# Mutations in an antibody Fv against a helix-turn-helix regulator

The surface covered by the binder is a largely nonpolar patch where the end of a helix turns into a loop, bordered by neighbouring helices and a further stretch of loop. It belongs to a helix-turn-helix transcriptional regulator from Phaeodactylibacter sp., and the binder is an antibody Fv. All structures and effects on binding described here are computed, not measured.

Target sequence: MAMYISKNINFLRKGLGFTQGDVAEKIGKTIATVSDYEKGRSLPPLDITVKLCNLFGVTLDELVSRDLAREGYSPQQPLPKEHTDKGNPELLNRLLVQKLEEVAEELKENYPEAYRKLKLEELIRKGK

Starting Fv: VH: DVHLQESGPGLVKPSQSLSLTCYVTGYSITSISLWTWIRQFPGNKLEWMGYILHDGSTSYNPSLKNRISITRDTSKNQFFLKLNSVTAEDTASYYCAAVVLAPGGFKDYWGQGTTLTVSS VL: QIVLTQSPAIMSASPGEKVTLTCSASSTIDDGSLYWYQQKPGSSPKLWIYSTSNLASGVPARFSGSGSGTSYSLTISSLEAEDGASYFCHQFLYSSSTFGGGTKLEIK

Predicted complex (target, then binder):
């Protein structure tokens, strides 16, 4: 299973003309943290990943599981805010935790320093 | 295929506001994209005026910030430019443009442009 | 705000010649934000080169782009008559975007 979140964050940011500072401001992080996300040194926590999906107008599956620079995608609606307020939070949480577990395994194998710095196991435990 | 077309009054008197509409077909303005107004002066100089993002947030050229407003109507798939307090220096051809996600990267699309003259 | 300078404003060259157009930035820019546009009379600008060196779809292979920092260029390896146009460099950023003054390339 391939993981593309770092590549896609960089690609989408540049494609929309955002600086790393623009993204940092919108997600409530530092420029250094955004740089680490793009380089794969850190994995965004789940709440930040959702903010990135909303900022870029993409779904979680698109951000994490698809190589958007290589393949593109058909236009889709941004994630509706109603889903975050009124959806099935237990189902959404299980799907997100499952995706994070898949991503964490790939990252642990290929980028062990970034994996350890991200505290991804802690995030997965909190979501369970 | 994405298509953009500008529409506006052609002539505006000094001190009034100019208003332009960009009609968009072939792509939703709420999908990942950046919706742009650009103008081209006599003598061919281009000036970026501002963007409205797919989520409705805006960014404006600082030289225009007190006079410009970019808005949209998602139900009509249109976005708009309003420029207040115009002078003869605002006479230009006005383009709407879009940056959209496509295979191999982002792609831009431009309207044909519409000329606006500010004259008494 | 960054200033992009293109000189000269008008350049002439003959078919078959190698042509290099330049764009200078007033301060260092990220080469991923530097774009080139071609505009023929009566038409809107078209994206020609994105992120310094990548050809837009349909752009002939005789075109190339290069540069970093404050110095960028568009090169035509062997000029053809259809290449006569105005060429603009553009720093594309959501919060700040600027165009160079353009260079009109005339075919002798």
């Amino acid at each position: 299973m391939a993981m593309y979140i770092s590549k896609n964050i960089n690609f989408l940011r540049k494609g929309l003309g955002f600086t790393q500072g623009d993204v940092a401001e919108k997600i409530g992080k530092t420029i250094a943290t955004v740089s680490d996300y793009e380089k794969g040194r850190s994995l965004p926590p789940l709440d930040i990943t959702v903010k990135l999906c909303n900022l870029f107008g993409v779904t979680l599956d698109e951000l994490v599981s698809r190589d958007l620079a290589r393949e593109g995608y058909s236009p889709q609606q941004p994630l509706p805010k109603e889903h975050t307020d009124k959806g099935n939070p237990e189902l959404l949480n299980r799907l997100l935790v499952q995706k994070l577990e898949e991503v964490a395994e790939e990252l642990k194998e290929n980028y062990p320093e970034a994996y350890r710095k991200l505290k991804l196991e802690e995030l997965i435990r909190k979501g369970k | 295929d994405v298509h953009l077309q500008e529409s506006g009054p052609g002539l505006v008197k000094p001190s009034q506001s100019l208003s332009l509409t960009c009609y968009v077909t072939g792509y939703s303005i709420t999908s990942i994209s950046l919706w742009t107004w650009i103008r081209q002066f006599p003598g061919n100089k281009l000036e970026w005026m501002g963007y409205i993002l797919h989520d409705g947030s805006t960014s404006y050229n600082p030289s225009l910030k007190n006079r410009i407003s970019i808005t949209r109507d998602t139900s009509k798939n249109q976005f708009f430019l309003k420029l207040n307090s115009v002078t003869a220096e605002d006479t230009a051809s006005y383009y709407c443009a879009a940056v959209v996600l496509a295979p191999g990267g982002f792609k831009d699309y431009w309207g044909q442009g519409t000329t606006l003259t500010v004259s008494s | 705000q960054i200033v992009l300078t293109q000189s000269p404003a008008i350049m002439s060259a003959s078919p078959g010649e190698k042509v290099t157009l330049t764009c200078s930035a007033s301060s260092t820019i990220d080469d991923g934000s530097l774009y080139w546009y071609q505009q023929k009379p009566g038409s809107s600008p078209k994206l020609w080169i994105y992120s310094t060196s990548n050809l837009a779809s349909g752009v002939p292979a005789r075109f190339s782009g290069s540069g970093s920092g404050t110095s960028y260029s568009l090169t035509i390896s062997s000029l053809e008559a259809e290449d006569g146009a105005s060429y603009f460099c553009h720093q594309f950023l959501y919060s700040s975007s600027t165009f160079g003054g353009g260079t009109k390339l005339e075919i002798k």

Numbering runs sequentially along each chain, without an antibody scheme. Binder residues are marked VH or VL, and unmarked residues belong to the target. Each trial is compared with the baseline, the best design so far.

## VH L34→N + VH F106→L

The mutations VH L34→N + VH F106→L score below the starting design. In that baseline, VH L34 of CDR-H1 rests against target L16, and VH F106 of CDR-H3 covers F11 and G15. The variant cannot be placed reliably, so poorer nonpolar coverage of the helix is only a possible cause.

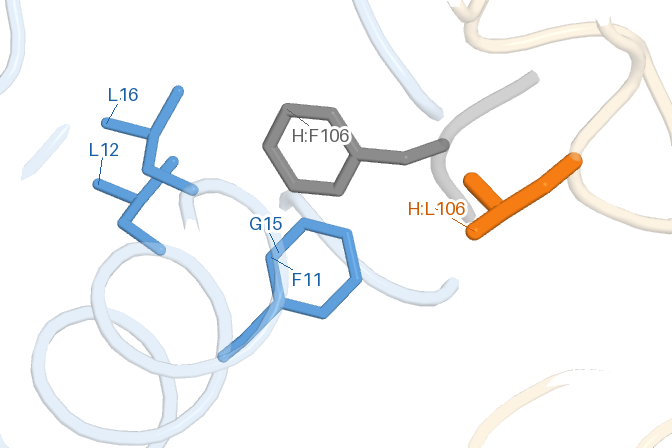
VH F106→L is overlaid on the earlier pose, with the old side chain gray, the new one orange and target F11, L12, G15 and L16 blue. The close-ups each come from a single predicted structure, whose polar contacts are dashed; the text follows the consensus of the predictions, so the two can differ.

## VH L101→V + VH F106→S

VH L101→V + VH F106→S comes out behind in the prediction. VH L101 originally touches target F11 and Y73, so both mutations shorten CDR-H3 side chains around F11. They may leave its ring exposed, although the new arrangement is uncertain.

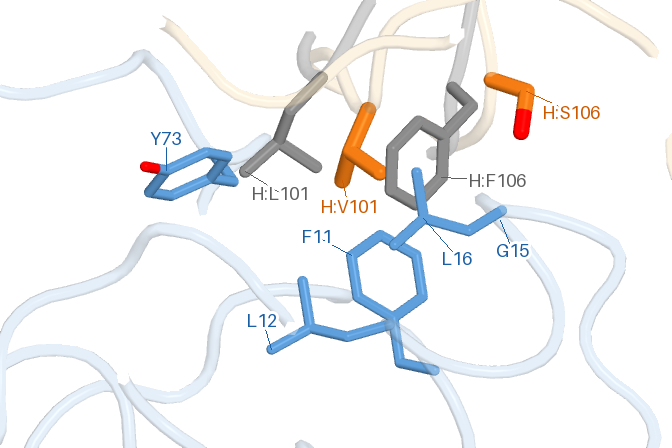
VH L101→V + VH F106→S is shown with target F11, L12, G15, L16 and Y73.

## VL F92→Y + VL L93→I

The pair VL F92→Y + VL L93→I is predicted to be severely damaging. In CDR-L3, VL F92 lies across target G15, L16 and G17, while VL L93 only grazes G17 and T19. An added hydroxyl might fit poorly against the helix end, but there is no dependable model of the variant to confirm this.

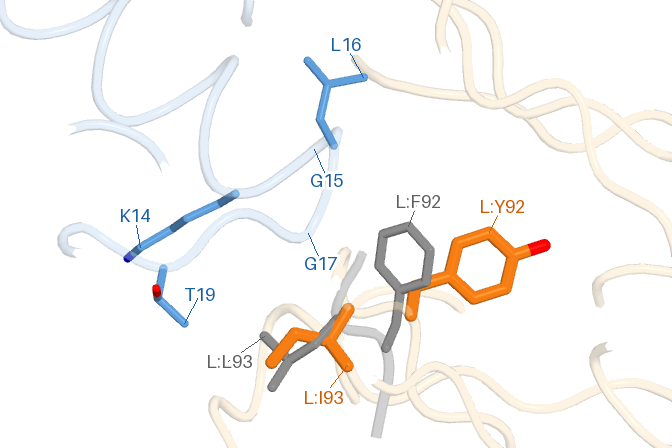
VL F92→Y + VL L93→I appears beside target K14, G15, L16, G17 and T19.

## VH T30→N + VL Y94→K

With VH T30→N + VL Y94→K, the design scores far below the baseline. VH T30 has no lasting target contact, whereas VL Y94 leans on target F18 and forms a backbone-to-backbone hydrogen bond with G17. Losing the aromatic contact is a plausible cost, though the variant's placement is unresolved.

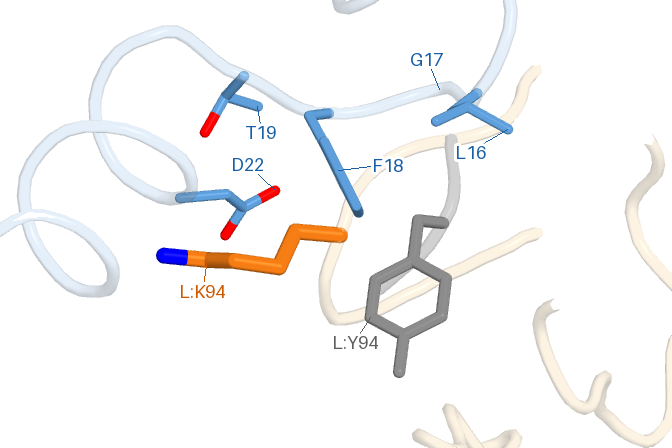
VL Y94→K is overlaid on the earlier pose, with target L16, G17, F18, T19 and D22.

## VH P103→T + VL L93→A

The prediction puts VH P103→T + VL L93→A behind the starting design, which remains the baseline. VH P103 sits against target E71, and VL L93 is peripheral. Removing proline may loosen CDR-H3, but the modelled complex is too uncertain to show new contacts.

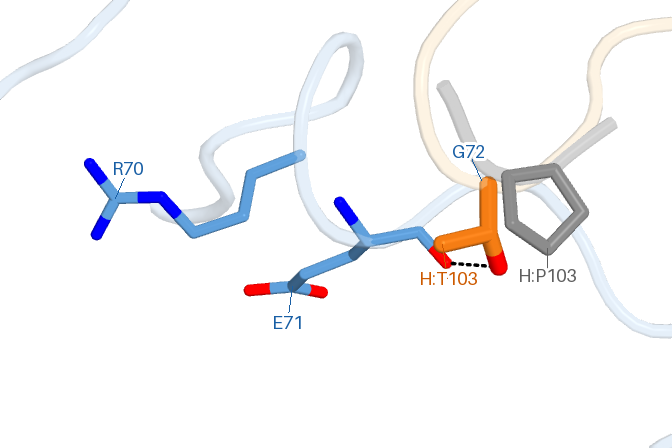
VH P103→T is drawn with target R70, E71 and G72.

## VH L101→F + VL Y35→H

VH L101→F + VL Y35→H is predicted to be advantageous, and both mutations enter the baseline. Where leucine touched target F11 and Y73, VH F101 spreads over F11, L12, G15 and L16, and its backbone hydrogen-bonds to that of Y73. Elsewhere, VH H54 gains a hydrogen bond to the F56 backbone and VH F106 reaches K14, while VH L53 leaves F18.

VL position 35 has no steady target contact before or after. The broad ring against the helix is therefore the likelier cause, although the trial does not separate the mutations.

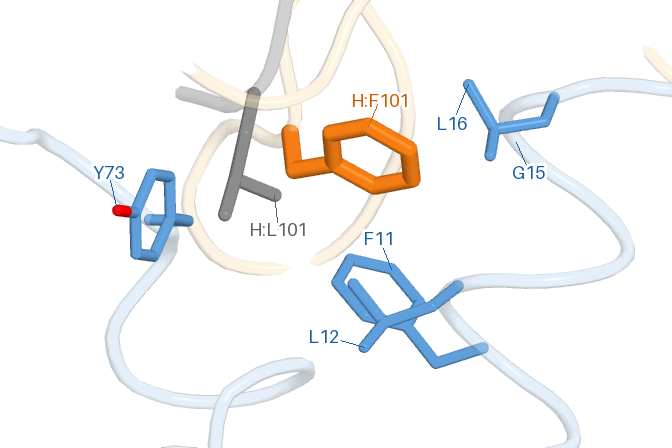
VH L101→F is shown among target F11, L12, G15, L16 and Y73.

## VH Y27→V + VL Y94→K

VH Y27→V + VL Y94→K scores below the new baseline. VH V27 still meets target P75, and VL K94 keeps the backbone bond to G17 but gives up F18. The binder shifts, VH H54 loses its bond to F56, and VL F92 parts from L16. This suggests that the G17 bond alone does not preserve the fit.

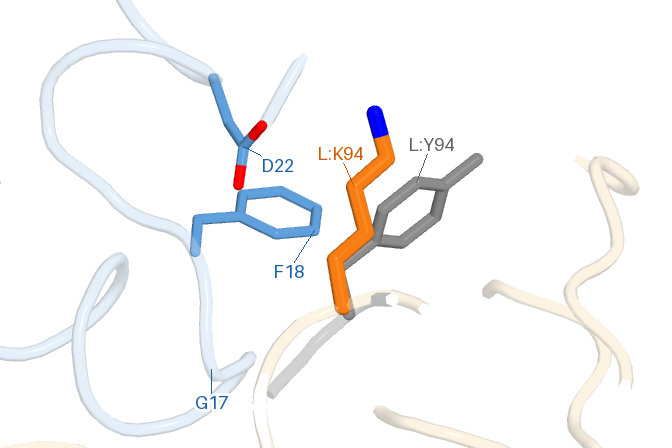
VL Y94→K appears with target G17, F18 and D22, the old binder superimposed on the new pose.

## VH F106→W + VL S33→F

VH F106→W + VL S33→F comes out ahead in the prediction and is carried forward. VH W106 retains the contacts with target F11, K14 and G15. In CDR-L1, where serine had no stable contact, VL F33 reaches K14, G17, F18 and T19, and VH L53 also regains F18. Wider coverage of the target loop may explain the gain, though tryptophan could contribute.

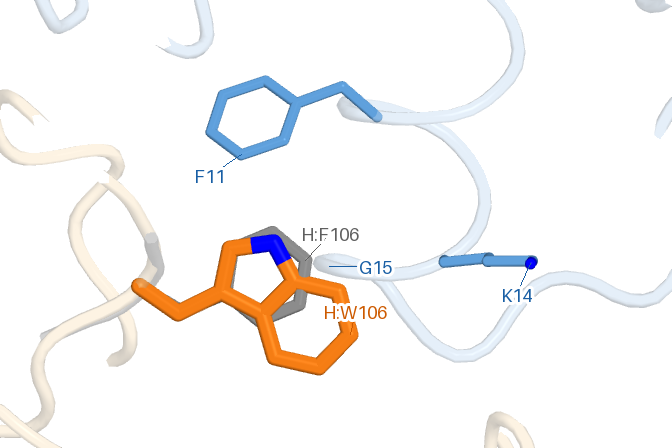
VH F106→W is drawn beside target F11, K14 and G15.

## VH S33→L + VL Y94→W

The combination VH S33→L + VL Y94→W is predicted to be damaging. VH L33 presses on target L16, which serine only brushed, and VL W94 keeps the G17 and F18 contacts. However, the binder moves: VH F101 gains contact with Y73, but VH I32 loses L12 and VH G104 loses its backbone bonds to A69 and R70. Extra bulk may fit locally while disturbing the rest of the interface.

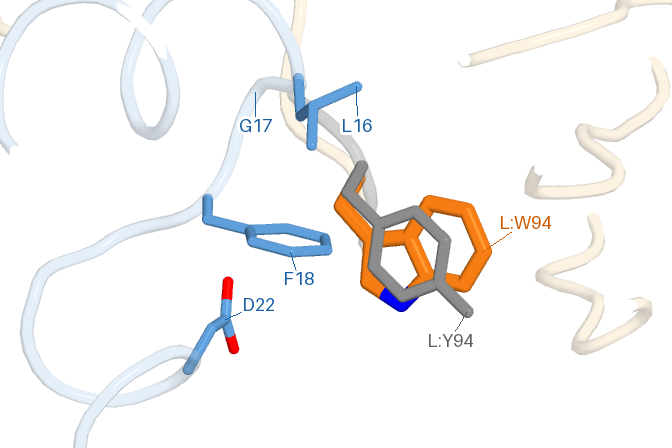
VL Y94→W is shown with target L16, G17, F18 and D22, the old binder superimposed on the new pose.

## VH S33→T + VH G105→S

VH S33→T + VH G105→S falls far behind in the prediction. VH T33, like serine, only skims target L16, while VH S105 loses glycine's faint contacts with F11 and A69. The pose changes, bringing VH F101 against Y73. These small differences do not explain so large a drop; CDR-H3 may need a backbone shape that glycine allows.

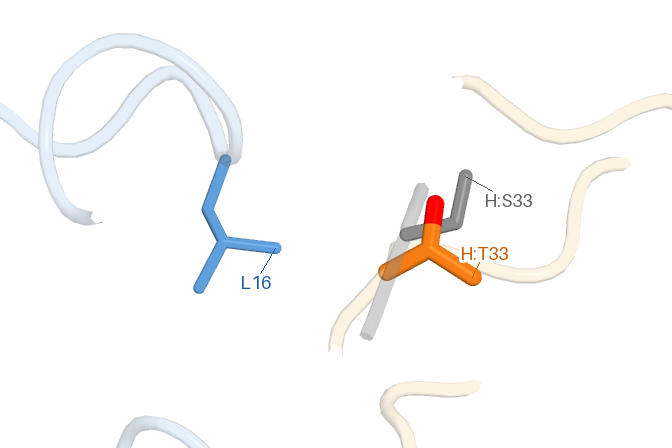
VH S33→T is drawn next to target L16.

## VH L34→N + VH F101→H

The variant carrying VH L34→N + VH F101→H scores far below the baseline. VH N34 stays against target L16 and adds a hydrogen bond to its backbone. VH H101 keeps F11, L12 and the Y73 bond but loses G15 and L16, and the shifted binder brings VL Y94 against K26. The new hydrogen bond apparently cannot repay the cost of placing polar groups on a nonpolar patch.

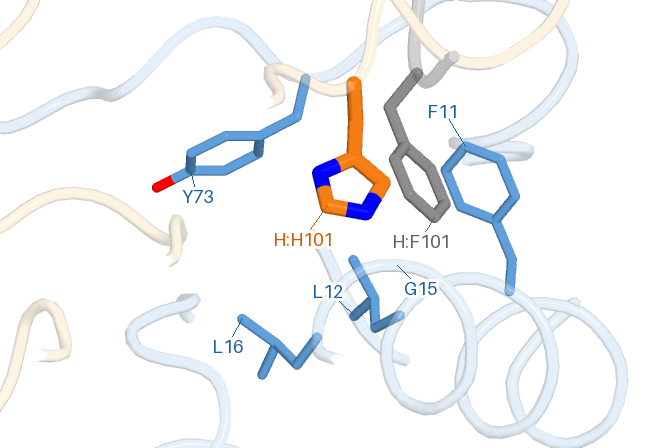
VH F101→H appears among target F11, L12, G15, L16 and Y73.

## VH I32→L + VL Y94→R

For VH I32→L + VL Y94→R, the predicted effect is damaging. VH I32 nestles among target L12, L16, F56 and Y73, but the differently branched leucine retains only L16 and Y73. VL R94 preserves the G17 and F18 contacts while placing a positive charge near K26. VH G104 also loses its bonds to A69 and R70, and VH W106 loses K14. Poorer shape and charge repulsion could both contribute.

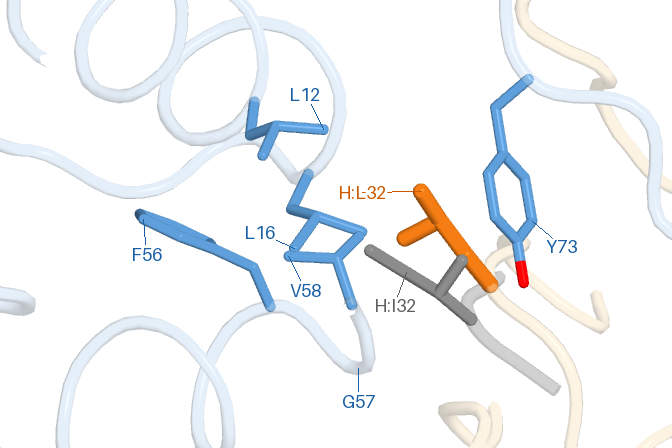
VH I32→L is shown with target L12, L16, F56, G57, V58 and Y73, the old binder superimposed on the new pose.

## VH F101→Q + VL Y94→G

VH F101→Q + VL Y94→G comes out far behind in the prediction. VH Q101 touches only target F11, and VL G94 keeps the G17 bond but has no side chain to offer F18. As the binder shifts, VL L93 gains T19, VH I32 loses L12, and VH G104 loses its bonds to A69 and R70. Removing both rings probably uncovers much of the hydrophobic surface.

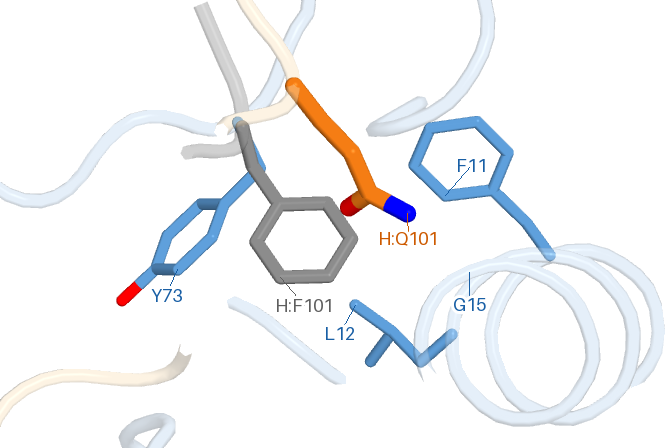
VH F101→Q is drawn with target F11, L12, G15 and Y73, the old binder superimposed on the new pose.

## VH W106→Y + VL Y94→F

VH W106→Y + VL Y94→F scores above the baseline and replaces it. VH Y106 still covers target F11, K14 and G15 and now hydrogen-bonds to the backbone of F11 and G15. VL F94 maintains the G17 and F18 contacts without a hydroxyl. VL F92 gains G15, while VH G104 loses its R70 bond. Tyrosine plausibly suits the accessible backbone at the helix end, although either mutation could supply the benefit.

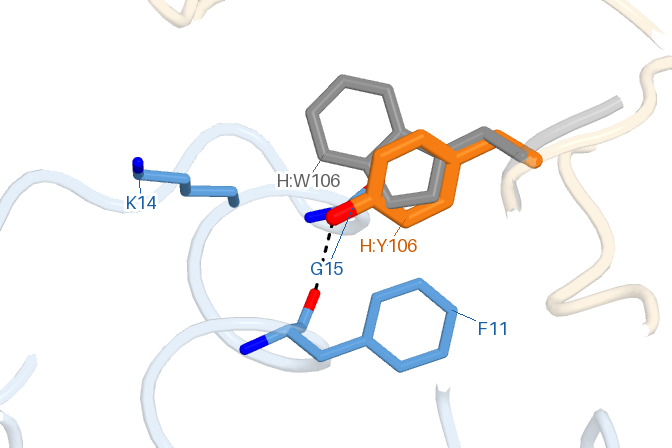
VH W106→Y appears beside target F11, K14 and G15.

## VH F101→M + VL F33→H

VH F101→M + VL F33→H is predicted to be damaging, so the baseline stands. VH M101 keeps most of the ring's contacts but trades target L16 for contact with Y73. VL H33 still touches K14 and G17, and exchanges nonpolar contact with F18 for hydrogen bonds to R13 and the F18 backbone. VH G104 and VH G105 gain backbone bonds to R70 and A69, respectively. Covering L16 and F18 may matter more than these added bonds.

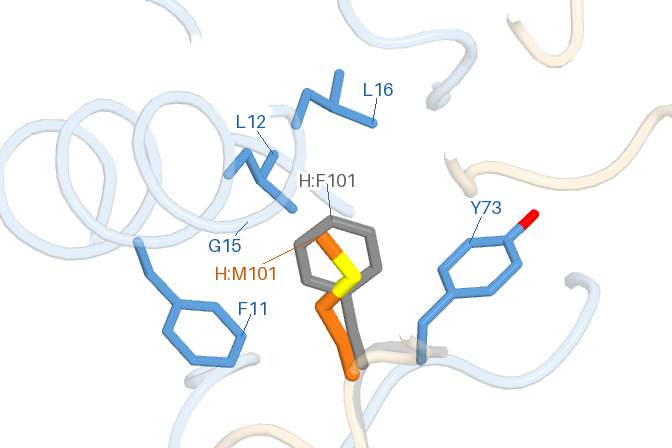
VH F101→M is shown among target F11, L12, G15, L16 and Y73.

## The resulting design

The best design carries VH L101→F + VH F106→Y + VL S33→F + VL Y35→H + VL Y94→F. It scores far above the start, and its interface is predicted with confidence.

Final Fv: VH: DVHLQESGPGLVKPSQSLSLTCYVTGYSITSISLWTWIRQFPGNKLEWMGYILHDGSTSYNPSLKNRISITRDTSKNQFFLKLNSVTAEDTASYYCAAVVFAPGGYKDYWGQGTTLTVSS VL: QIVLTQSPAIMSASPGEKVTLTCSASSTIDDGFLHWYQQKPGSSPKLWIYSTSNLASGVPARFSGSGSGTSYSLTISSLEAEDGASYFCHQFLFSSSTFGGGTKLEIK

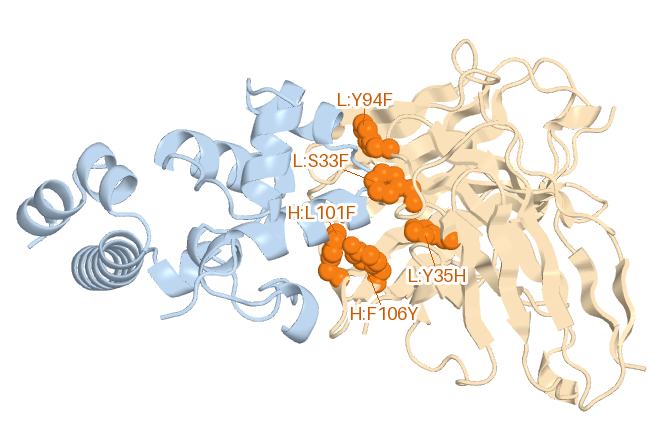
The whole complex shows the target in pale blue, the binder in pale orange and the side chains that differ from the start as orange spheres.

## What this target wants from a binder

The predictions favor aromatic coverage of the target from F11 to F18. VH F101 spans the helix, VH Y106 combines a ring with hydrogen bonds to the target backbone, and VL F33, VL F92 and VL F94 surround the turn at G17. Aliphatic VH I32, VH L34 and VH L53 enclose L16, while VH H54 bonds to the backbone of L55 and F56. Near A69 to G72, the favored designs retain VH P103, VH G104 and VH G105.

Because every mutation is tested with a partner, preferences at single positions remain inferences. The predictions argue against smaller or polar side chains at VH 101, nonaromatic ones at VH 106, asparagine at VH 34, extra bulk at VH 33, and positive charge, glycine or tryptophan at VL 94. They favor added hydrogen bonds when the nonpolar fit over target F11, L16 and F18 is preserved.